Scientist: Our starting design is a nanobody against an NYN domain-containing protein.

The target sequence is: MATVAQSIKLAVLIDADNTSPNIVCFILAEIAKFGTASVKRAYGDWTSPGLNRWKTPLLENSIQPMQQFIYTTGKNLTDSAMIIDAMDLLYSKNFNGFYIISSDSDFT

The nanobody sequence is: EVQLVESGGGLVQPGGSLRLSCAASGFTSSPAIMAWFRQAPGKEREGVSGISSRDGSTYYADSVKGRFTISSDNAKNTVYLQMNSLRPEDTAVYYCARIDLIIKGGRIRISEEYWGKGTLVTVSS

Predicted complex (target, then binder):
């Protein structure tokens, strides 16, 4: 991983249903150019077998899984949950910025 | 049509070296990460190294730092992985990938992922 100046605290929020766990280390490395990712969260239905591949990337990257109960959810519901958490973190004044990571398949 | 073609794999003894190549075609310019992944038998695919098209910065998994070097030749649209001091645990199928990004404000969108078919590297005495 590249060395980064630690001038800005960032919250990194990941849409696990729409992000490959394989690539997350490279995305985090790109984010590291803008600050220190003090909080890393991945949102999804962790009871789903479709997210089983996240096990190692969660551990290796210190990412907290955030459970979303989803029966017939559209992509907008997950995006809204992440945005609300980002605003809460910023209003707590423990963080200076955030990044939301998702795939382009969520937009039409 | 986007294509990624890996080459350079083979059988090598521990302590040896190999150079992998990934030839890319069909791309227009856009911000991307070019990356190498590997998958050993019975294991999950893992990231090995990457290079940013934006600024040329490089990234390495801890298990390969100091032994592997990623580089690019933009004139040839080719990314290389120089693998030195190879160990038996480096045995895997190595895949080239391109990850297209849209970075705006506080959002990083992964707009496309492209994967090659892989090239086998075997490190054994």
């Amino acid at each position: 991983m590249a060395t980064v100046a630690q001038s800005i605290k960032l919250a990194v929020l990941i849409d696990a249903d729409n992000t490959s766990p394989n690539i997350v280390c490279f995305i985090l490395a790109e984010i590291a150019k803008f600050g220190t990712a003090s909080v890393k969260r991945a949102y999804g239905d962790w009871t789903s077998p479709g997210l089983n591949r996240w096990k190692t990337p969660l551990l290796e990257n210190s990412i907290q899984p955030m459970q979303q109960f989803i029966y017939t959810t559209g992509k907008n519901l997950t995006d809204s949950a992440m945005i609300i958490d980002a605003m809460d973190l910023l209003y707590s004044k423990n963080f200076n910025g955030f990044y939301i990571i998702s795939s382009d398949s969520d937009f039409t | 049509e986007v294509q990624l073609v890996e080459s350079g794999g083979g059988l090598v003894q521990p302590g040896g070296s190999l150079r992998l190549s990934c030839a890319a075609s069909g791309f227009t310019s856009s911000p991307a990460i070019m990356a190498w992944f590997r998958q050993a038998p019975g294991k999950e695919r893992e990231g090995v190294s990457g290079i940013s098209s934006r600024d040329g910065s490089t990234y390495y998994a801890d298990s390969v730092k100091g032994r592997f070097t990623i580089s690019s030749d933009n004139a040839k649209n080719t990314v290389y992985l120089q693998m030195n001091s190879l160990r038996p645990e480096d045995t895997a199928v190595y895949y080239c990938a391109r990850i297209d990004l849209i970075i705006k404000g506080g959002r990083i969108r992964i707009s496309e992922e492209y994967w090659g078919k892989g090239t086998l590297v075997t490190v054994s005495s």

How does it sit?

Colleague: Every structure and effect here is a computed prediction, plausible but unverified. Numbering runs sequentially along each chain, without an antibody scheme.

The binder's Ile33, Ala35, Phe37 and Tyr59 surround Phe26 on a target helix, while polar CDR2 residues meet the target's Glu30 and Lys33. CDR3 pairs backbone to backbone with a target strand at Ile100 and Ser102.

Scientist: I'll name binder edits, then the target residues touched. Take threonine 58 to isoleucine, arginine 109 to aspartate and glutamate 113 to glutamine. Thr58 has no steady partner, Arg109 touches Ser103, and Glu113 touches Ile23. Weaker or stronger?

Colleague: Predicted weaker. No reliable placement emerges, so contacts cannot explain why.

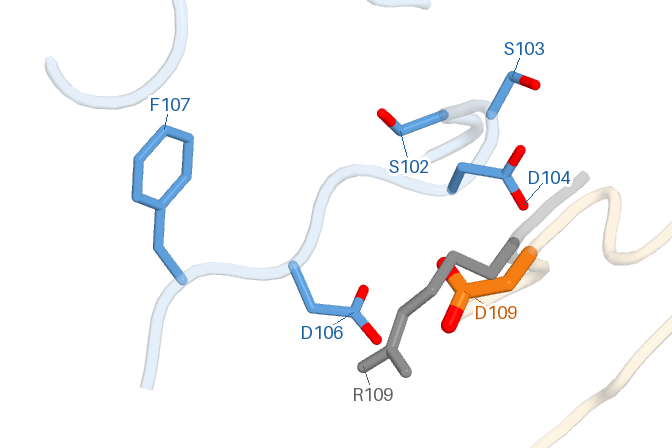
Arginine 109 to aspartate near target Ser103 and Asp104, with the old side chain gray, the new orange and target residues blue. Only one of the repeated predictions is pictured each time, with dashes for its possible hydrogen bonds; the discussion ignores those that don't recur across predictions.

Scientist: Next come isoleucine 33 to leucine, serine 52 to isoleucine and tyrosine 59 to threonine. Ile33 touches Phe26 and Glu30, Ser52 hydrogen-bonds to Glu30, and Tyr59 lies against Phe26 and Ala29. Does this candidate bind less or more avidly?

Colleague: Far less avidly, by prediction, with no dependable arrangement. Disturbed packing and a lost hydroxyl could both contribute.

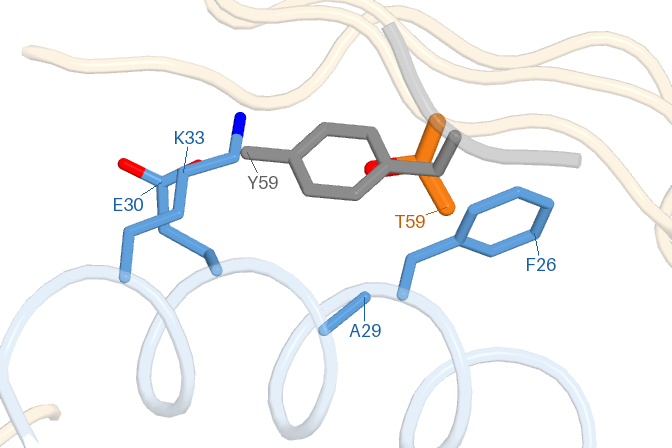
Tyrosine 59 to threonine near target Phe26 and Ala29.

Scientist: Consider serine 57 to tyrosine and isoleucine 110 to proline. Ser57 hydrogen-bonds to Lys33. Ile110 touches Thr19, Ile23 and Ser103 and pairs backbones with Ser102. Would this candidate be preferred?

Colleague: No, the starting design is predicted to bind far better. The candidate's placement is uncertain, but proline lacks an amide hydrogen and may break the strand pairing.

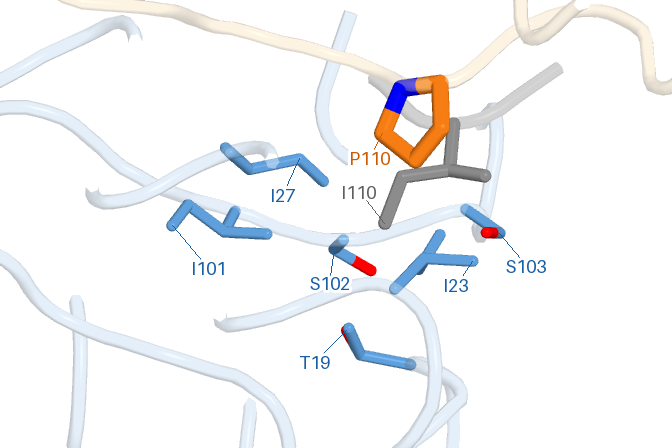
Isoleucine 110 to proline near target Ile23 and Ser102.

Scientist: Take threonine 58 to alanine and leucine 101 to tyrosine. Thr58 lacks a lasting contact, and Leu101 touches Ile27. Is complex formation favoured?

Colleague: Favoured in the model, so this becomes the parent sequence for further edits. Tyr101 rests against target Glu30 and hydrogen-bonds to it, while binder Ile103 gains target Phe34. Ala58 has no steady partner, so tyrosine is the likelier contributor, though it isn't tested alone.

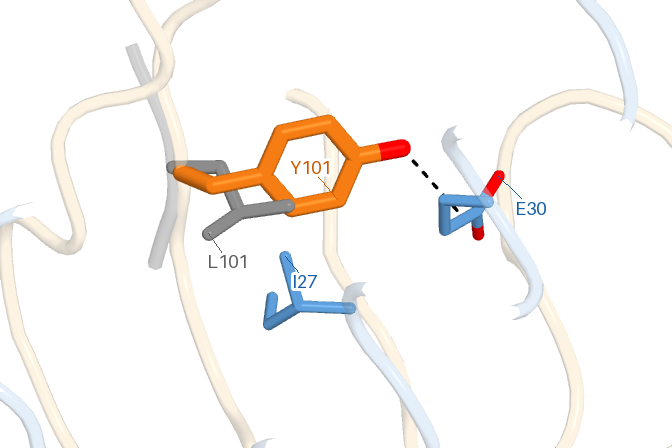
Leucine 101 to tyrosine near target Ile27 and Glu30.

Scientist: Now isoleucine 33 to valine, aspartate 55 to phenylalanine and tyrosine 101 to phenylalanine. Ile33 touches Phe26, Ile27 and Glu30, Asp55 salt-bridges Lys33, and Tyr101 bonds to Glu30. What's the likely effect?

Colleague: Likely a large loss in binding, without a trustworthy structure. Removing polar partners for both target charges may be responsible.

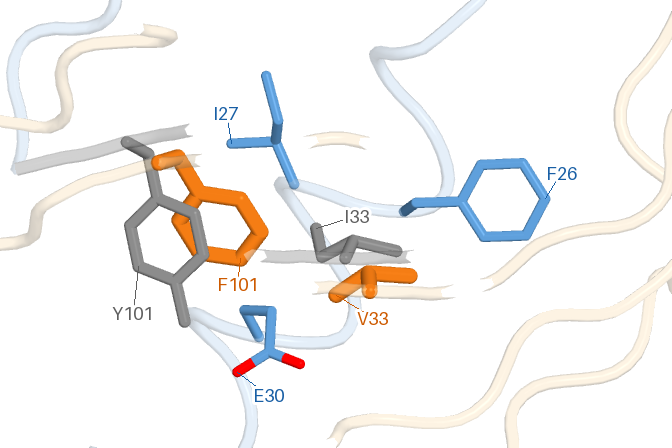
Isoleucine 33 to valine and tyrosine 101 to phenylalanine near target Phe26, Ile27 and Glu30.

Scientist: Try glycine 106 to arginine. Gly106 pairs backbones with Ile100. Weaker or stronger?

Colleague: Predicted stronger, and it joins the parent sequence. Arg106 keeps the backbone bond and lies against target Phe98, probably adding packing that glycine cannot supply.

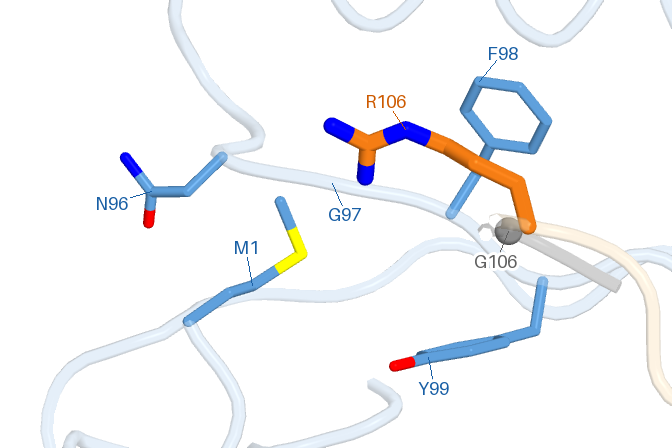
Glycine 106 to arginine near target Phe98.

Scientist: What about serine 57 to aspartate with arginine 106 to glutamate? Ser57 bonds to Lys33, and Arg106 meets Phe98 and Ile100. Less or more avid?

Colleague: Less avid, the model says. Asp57 salt-bridges target Lys33, Glu106 keeps both contacts, and binder Tyr59 gains hydrogen bonds but loses target Cys25. The contacts don't clearly explain the decline.

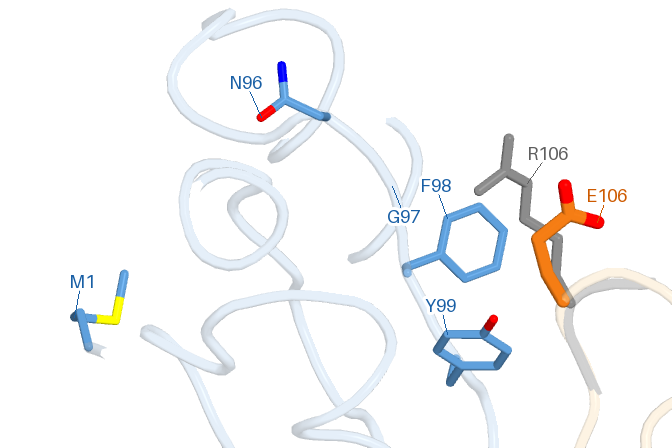
Arginine 106 to glutamate near target Phe98.

Scientist: Consider aspartate 55 to glutamate, where Asp55 salt-bridges Lys33. Would that be preferred?

Colleague: No, the parent sequence is expected to bind far better. Glu55 keeps the bridge but approaches target Glu30, suggesting that the extra length brings repulsion. Binder Glu113 also loses a hydrogen bond to target Ser20.

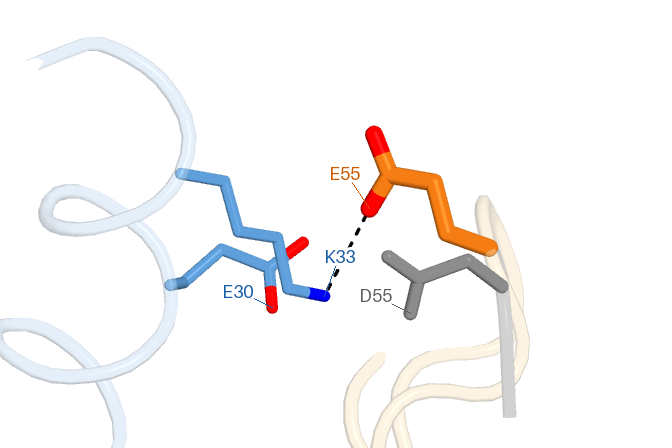
Aspartate 55 to glutamate near target Glu30 and Lys33.

Scientist: Take serine 52 to arginine and arginine 106 to methionine. Ser52 bonds to Glu30 and Lys33, while Arg106 meets Phe98 and Ile100. Is the complex favoured or disfavoured?

Colleague: Strongly disfavoured in the prediction, with no reliable placement. Arginine may crowd serine's spot and repel target Lys33, though methionine could also contribute.

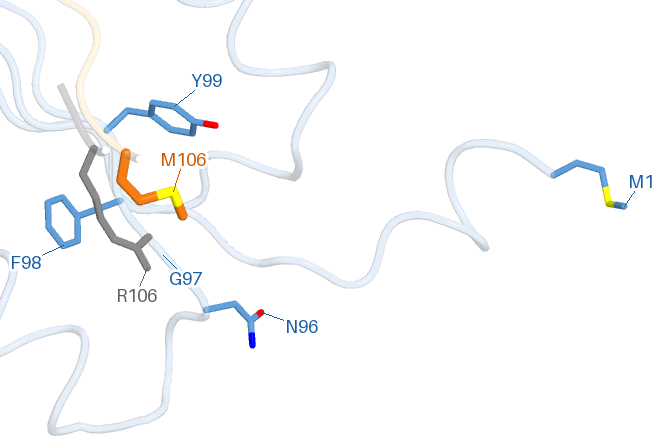
Arginine 106 to methionine near target Phe98.

Scientist: Now serine 52 to aspartate, tyrosine 59 to threonine and isoleucine 108 to phenylalanine. Ser52 bonds to Glu30 and Lys33, and Tyr59 touches Cys25, Phe26 and Ala29. Ile108 touches Ile31 and Tyr99 and pairs backbones with Ile100 and Ser102. The likely effect?

Colleague: Likely a large loss. Asp52 salt-bridges target Lys33 but sits near negative Glu30, which binder Tyr101 no longer contacts. Thr59 loses target Cys25, and Phe108 leans on the helix, losing its bond to target Ser102. Repulsion and poorer strand pairing are both plausible causes.

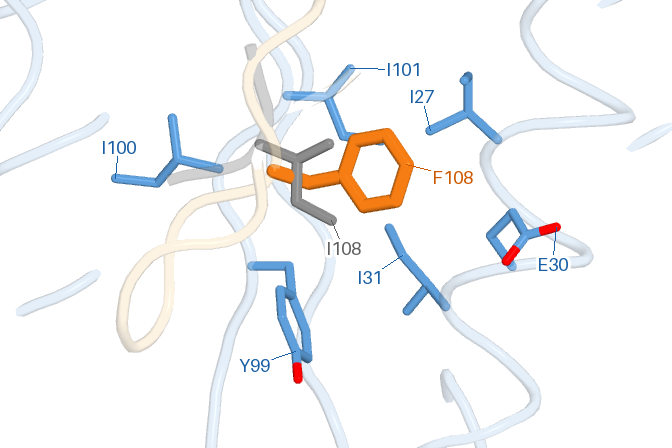
Isoleucine 108 to phenylalanine near target Ile27, Glu30 and Ile31.

Scientist: Try glycine 50 to alanine, lysine 104 to histidine and arginine 107 to tyrosine. Gly50 grazes Phe26, Lys104 has no steady partner, and Arg107 salt-bridges Asp79. Weaker or stronger?

Colleague: Predicted much weaker. Ala50 meets target Phe26, His104 remains unengaged, and Tyr107 trades the bridge for contact with target Tyr99. Binder Arg106 and Ile108 lose backbone bonds, so the strand pairing probably loosens.

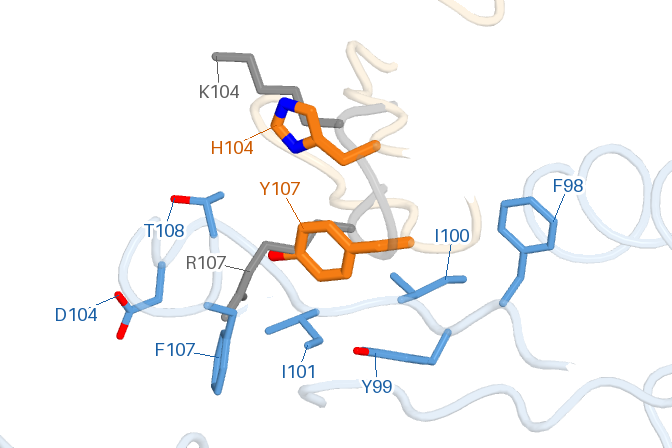
Arginine 107 to tyrosine and lysine 104 to histidine, with target Tyr99 and Ile100.

Scientist: And glycine 50 to phenylalanine alone, where glycine just brushes Phe26? Less or more avid?

Colleague: Far less avid, by prediction. No convincing arrangement emerges; perhaps the ring takes space that target Phe26 needs.

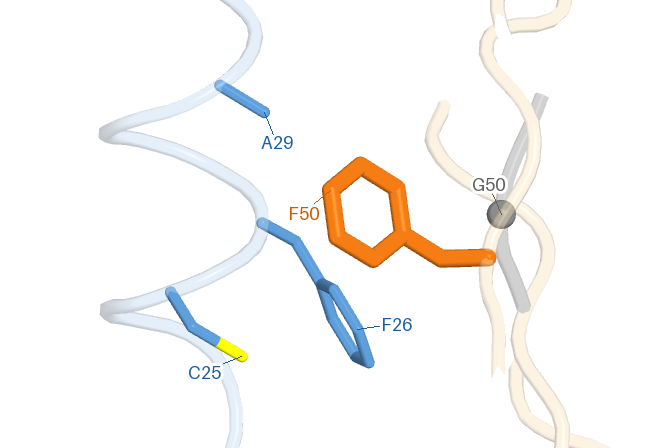
Glycine 50 to phenylalanine near target Cys25, Phe26 and Ala29.

Scientist: Consider isoleucine 103 to asparagine, arginine 106 to isoleucine and glutamate 113 to proline. Ile103 touches Phe34, Arg106 meets Phe98 and Ile100, and Glu113 touches Ile23 and bonds to Ser20. Would this candidate be preferred?

Colleague: No, modelled binding is far better for the parent sequence. Ile106 keeps its position's contacts, but Asn103 and Pro113 hardly reach the target, and binder Ile110 loses target Ile23. Poorer helix packing may outweigh new contacts with target Asp104 and Phe107.

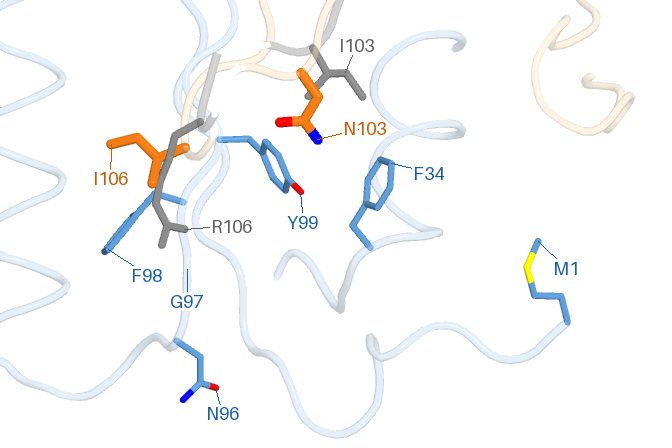
Arginine 106 to isoleucine and isoleucine 103 to asparagine near target Phe98 and Phe34.

Scientist: Take glycine 50 to valine and arginine 109 to glutamine. Gly50 skims Phe26, and Arg109 touches Ser103. Is complex formation favoured?

Colleague: Strongly disfavoured in the model, with placement uncertain. Crowding at binder position 50 would fit the alanine and phenylalanine candidates too, but glutamine may share the blame.

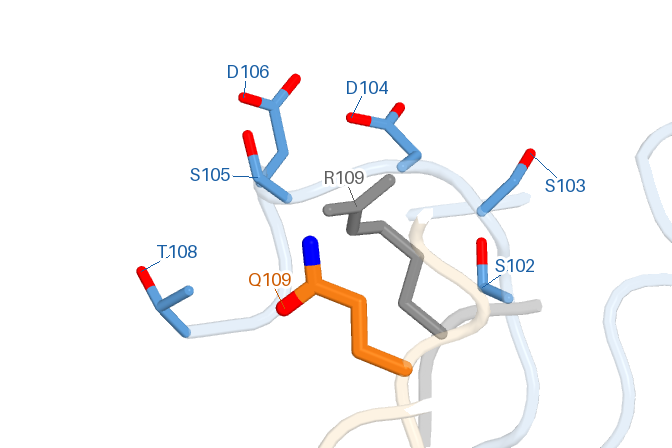
Arginine 109 to glutamine near target Ser103 and Asp104.

Scientist: Now arginine 106 to leucine alone. Arg106 lies against Phe98 and pairs backbones with Ile100. What's the likely effect?

Colleague: Likely a large loss. Leu106 still touches target Phe98, but the backbone bond disappears, as does binder Arg107's bridge to target Asp79. Touching that ring is apparently insufficient; arginine may also help the loop hold its shape.

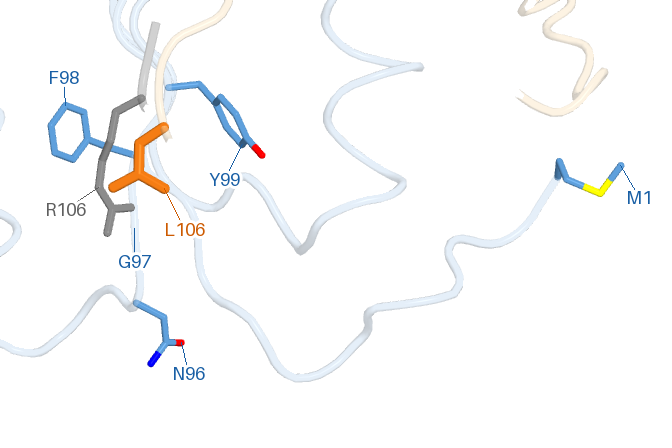
Arginine 106 to leucine near target Phe98.

Scientist: Try alanine 58 to threonine, glutamate 112 to asparagine and glutamate 113 to valine. Ala58 and Glu112 lack steady partners, while Glu113 touches Ile23 and bonds to Ser20. Weaker or stronger?

Colleague: Predicted stronger, making this the parent sequence. Asn112 and Val113 both meet target Phe107, and valine keeps target Ile23. In the binder's framework, Glu44 gains a salt bridge to target Arg53, and Arg45 a backbone hydrogen bond to target Asn22. Uncharged residues probably suit this hydrophobic patch, though no edit can be credited alone.

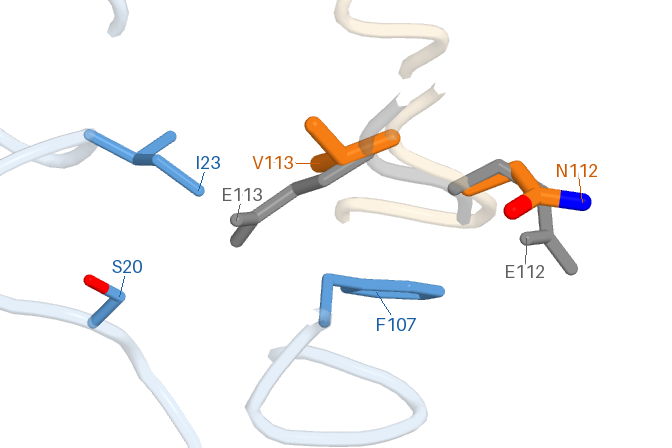
Glutamate 113 to valine and glutamate 112 to asparagine near target Ser20, Ile23 and Phe107.

Scientist: Which design is best overall?

Colleague: That one, predicted to bind far better than the start. It carries Tyr101, Arg106, Asn112 and Val113, with Thr58 restored.

Its sequence is: EVQLVESGGGLVQPGGSLRLSCAASGFTSSPAIMAWFRQAPGKEREGVSGISSRDGSTYYADSVKGRFTISSDNAKNTVYLQMNSLRPEDTAVYYCARIDYIIKGRRIRISNVYWGKGTLVTVSS

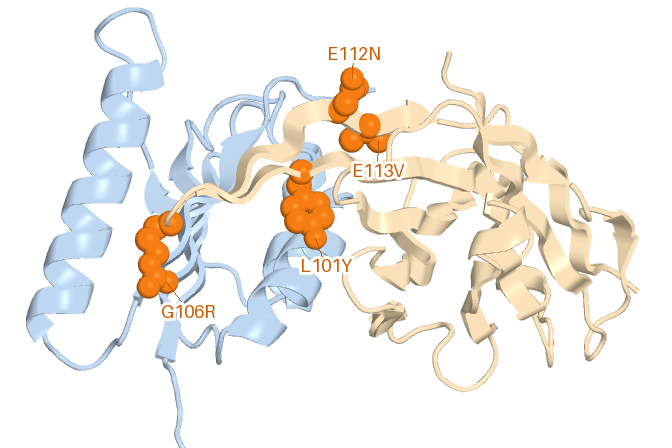
The whole final complex, with the target pale blue, the binder pale orange and side chains differing from the start as orange spheres.

Scientist: What does this target want from a binder?

Colleague: Around target Phe26, the predictions favour hydrophobic packing from binder Ile33, Ala35, Phe37 and Tyr59, with Gly50 leaving room. Target Glu30 and Lys33 suit the binder's short, polar Ser52, Asp55 and Ser57, plus Tyr101's hydroxyl.

Along the target strand, they favour backbone pairing through binder Arg106 and the hydrophobic Ile108 and Ile110, with binder Arg107 and Arg109 bridging to target Asp79 and Asp104. Binder Ile103 covers target Phe34, and uncharged residues at 112 and 113 meet target Phe107.

They argue against bulk at binder position 50, a longer acid at 55 and leucine at 106. Less certainly, since those edits come in groups, they discourage extra acids near target Glu30 and proline in the paired strand.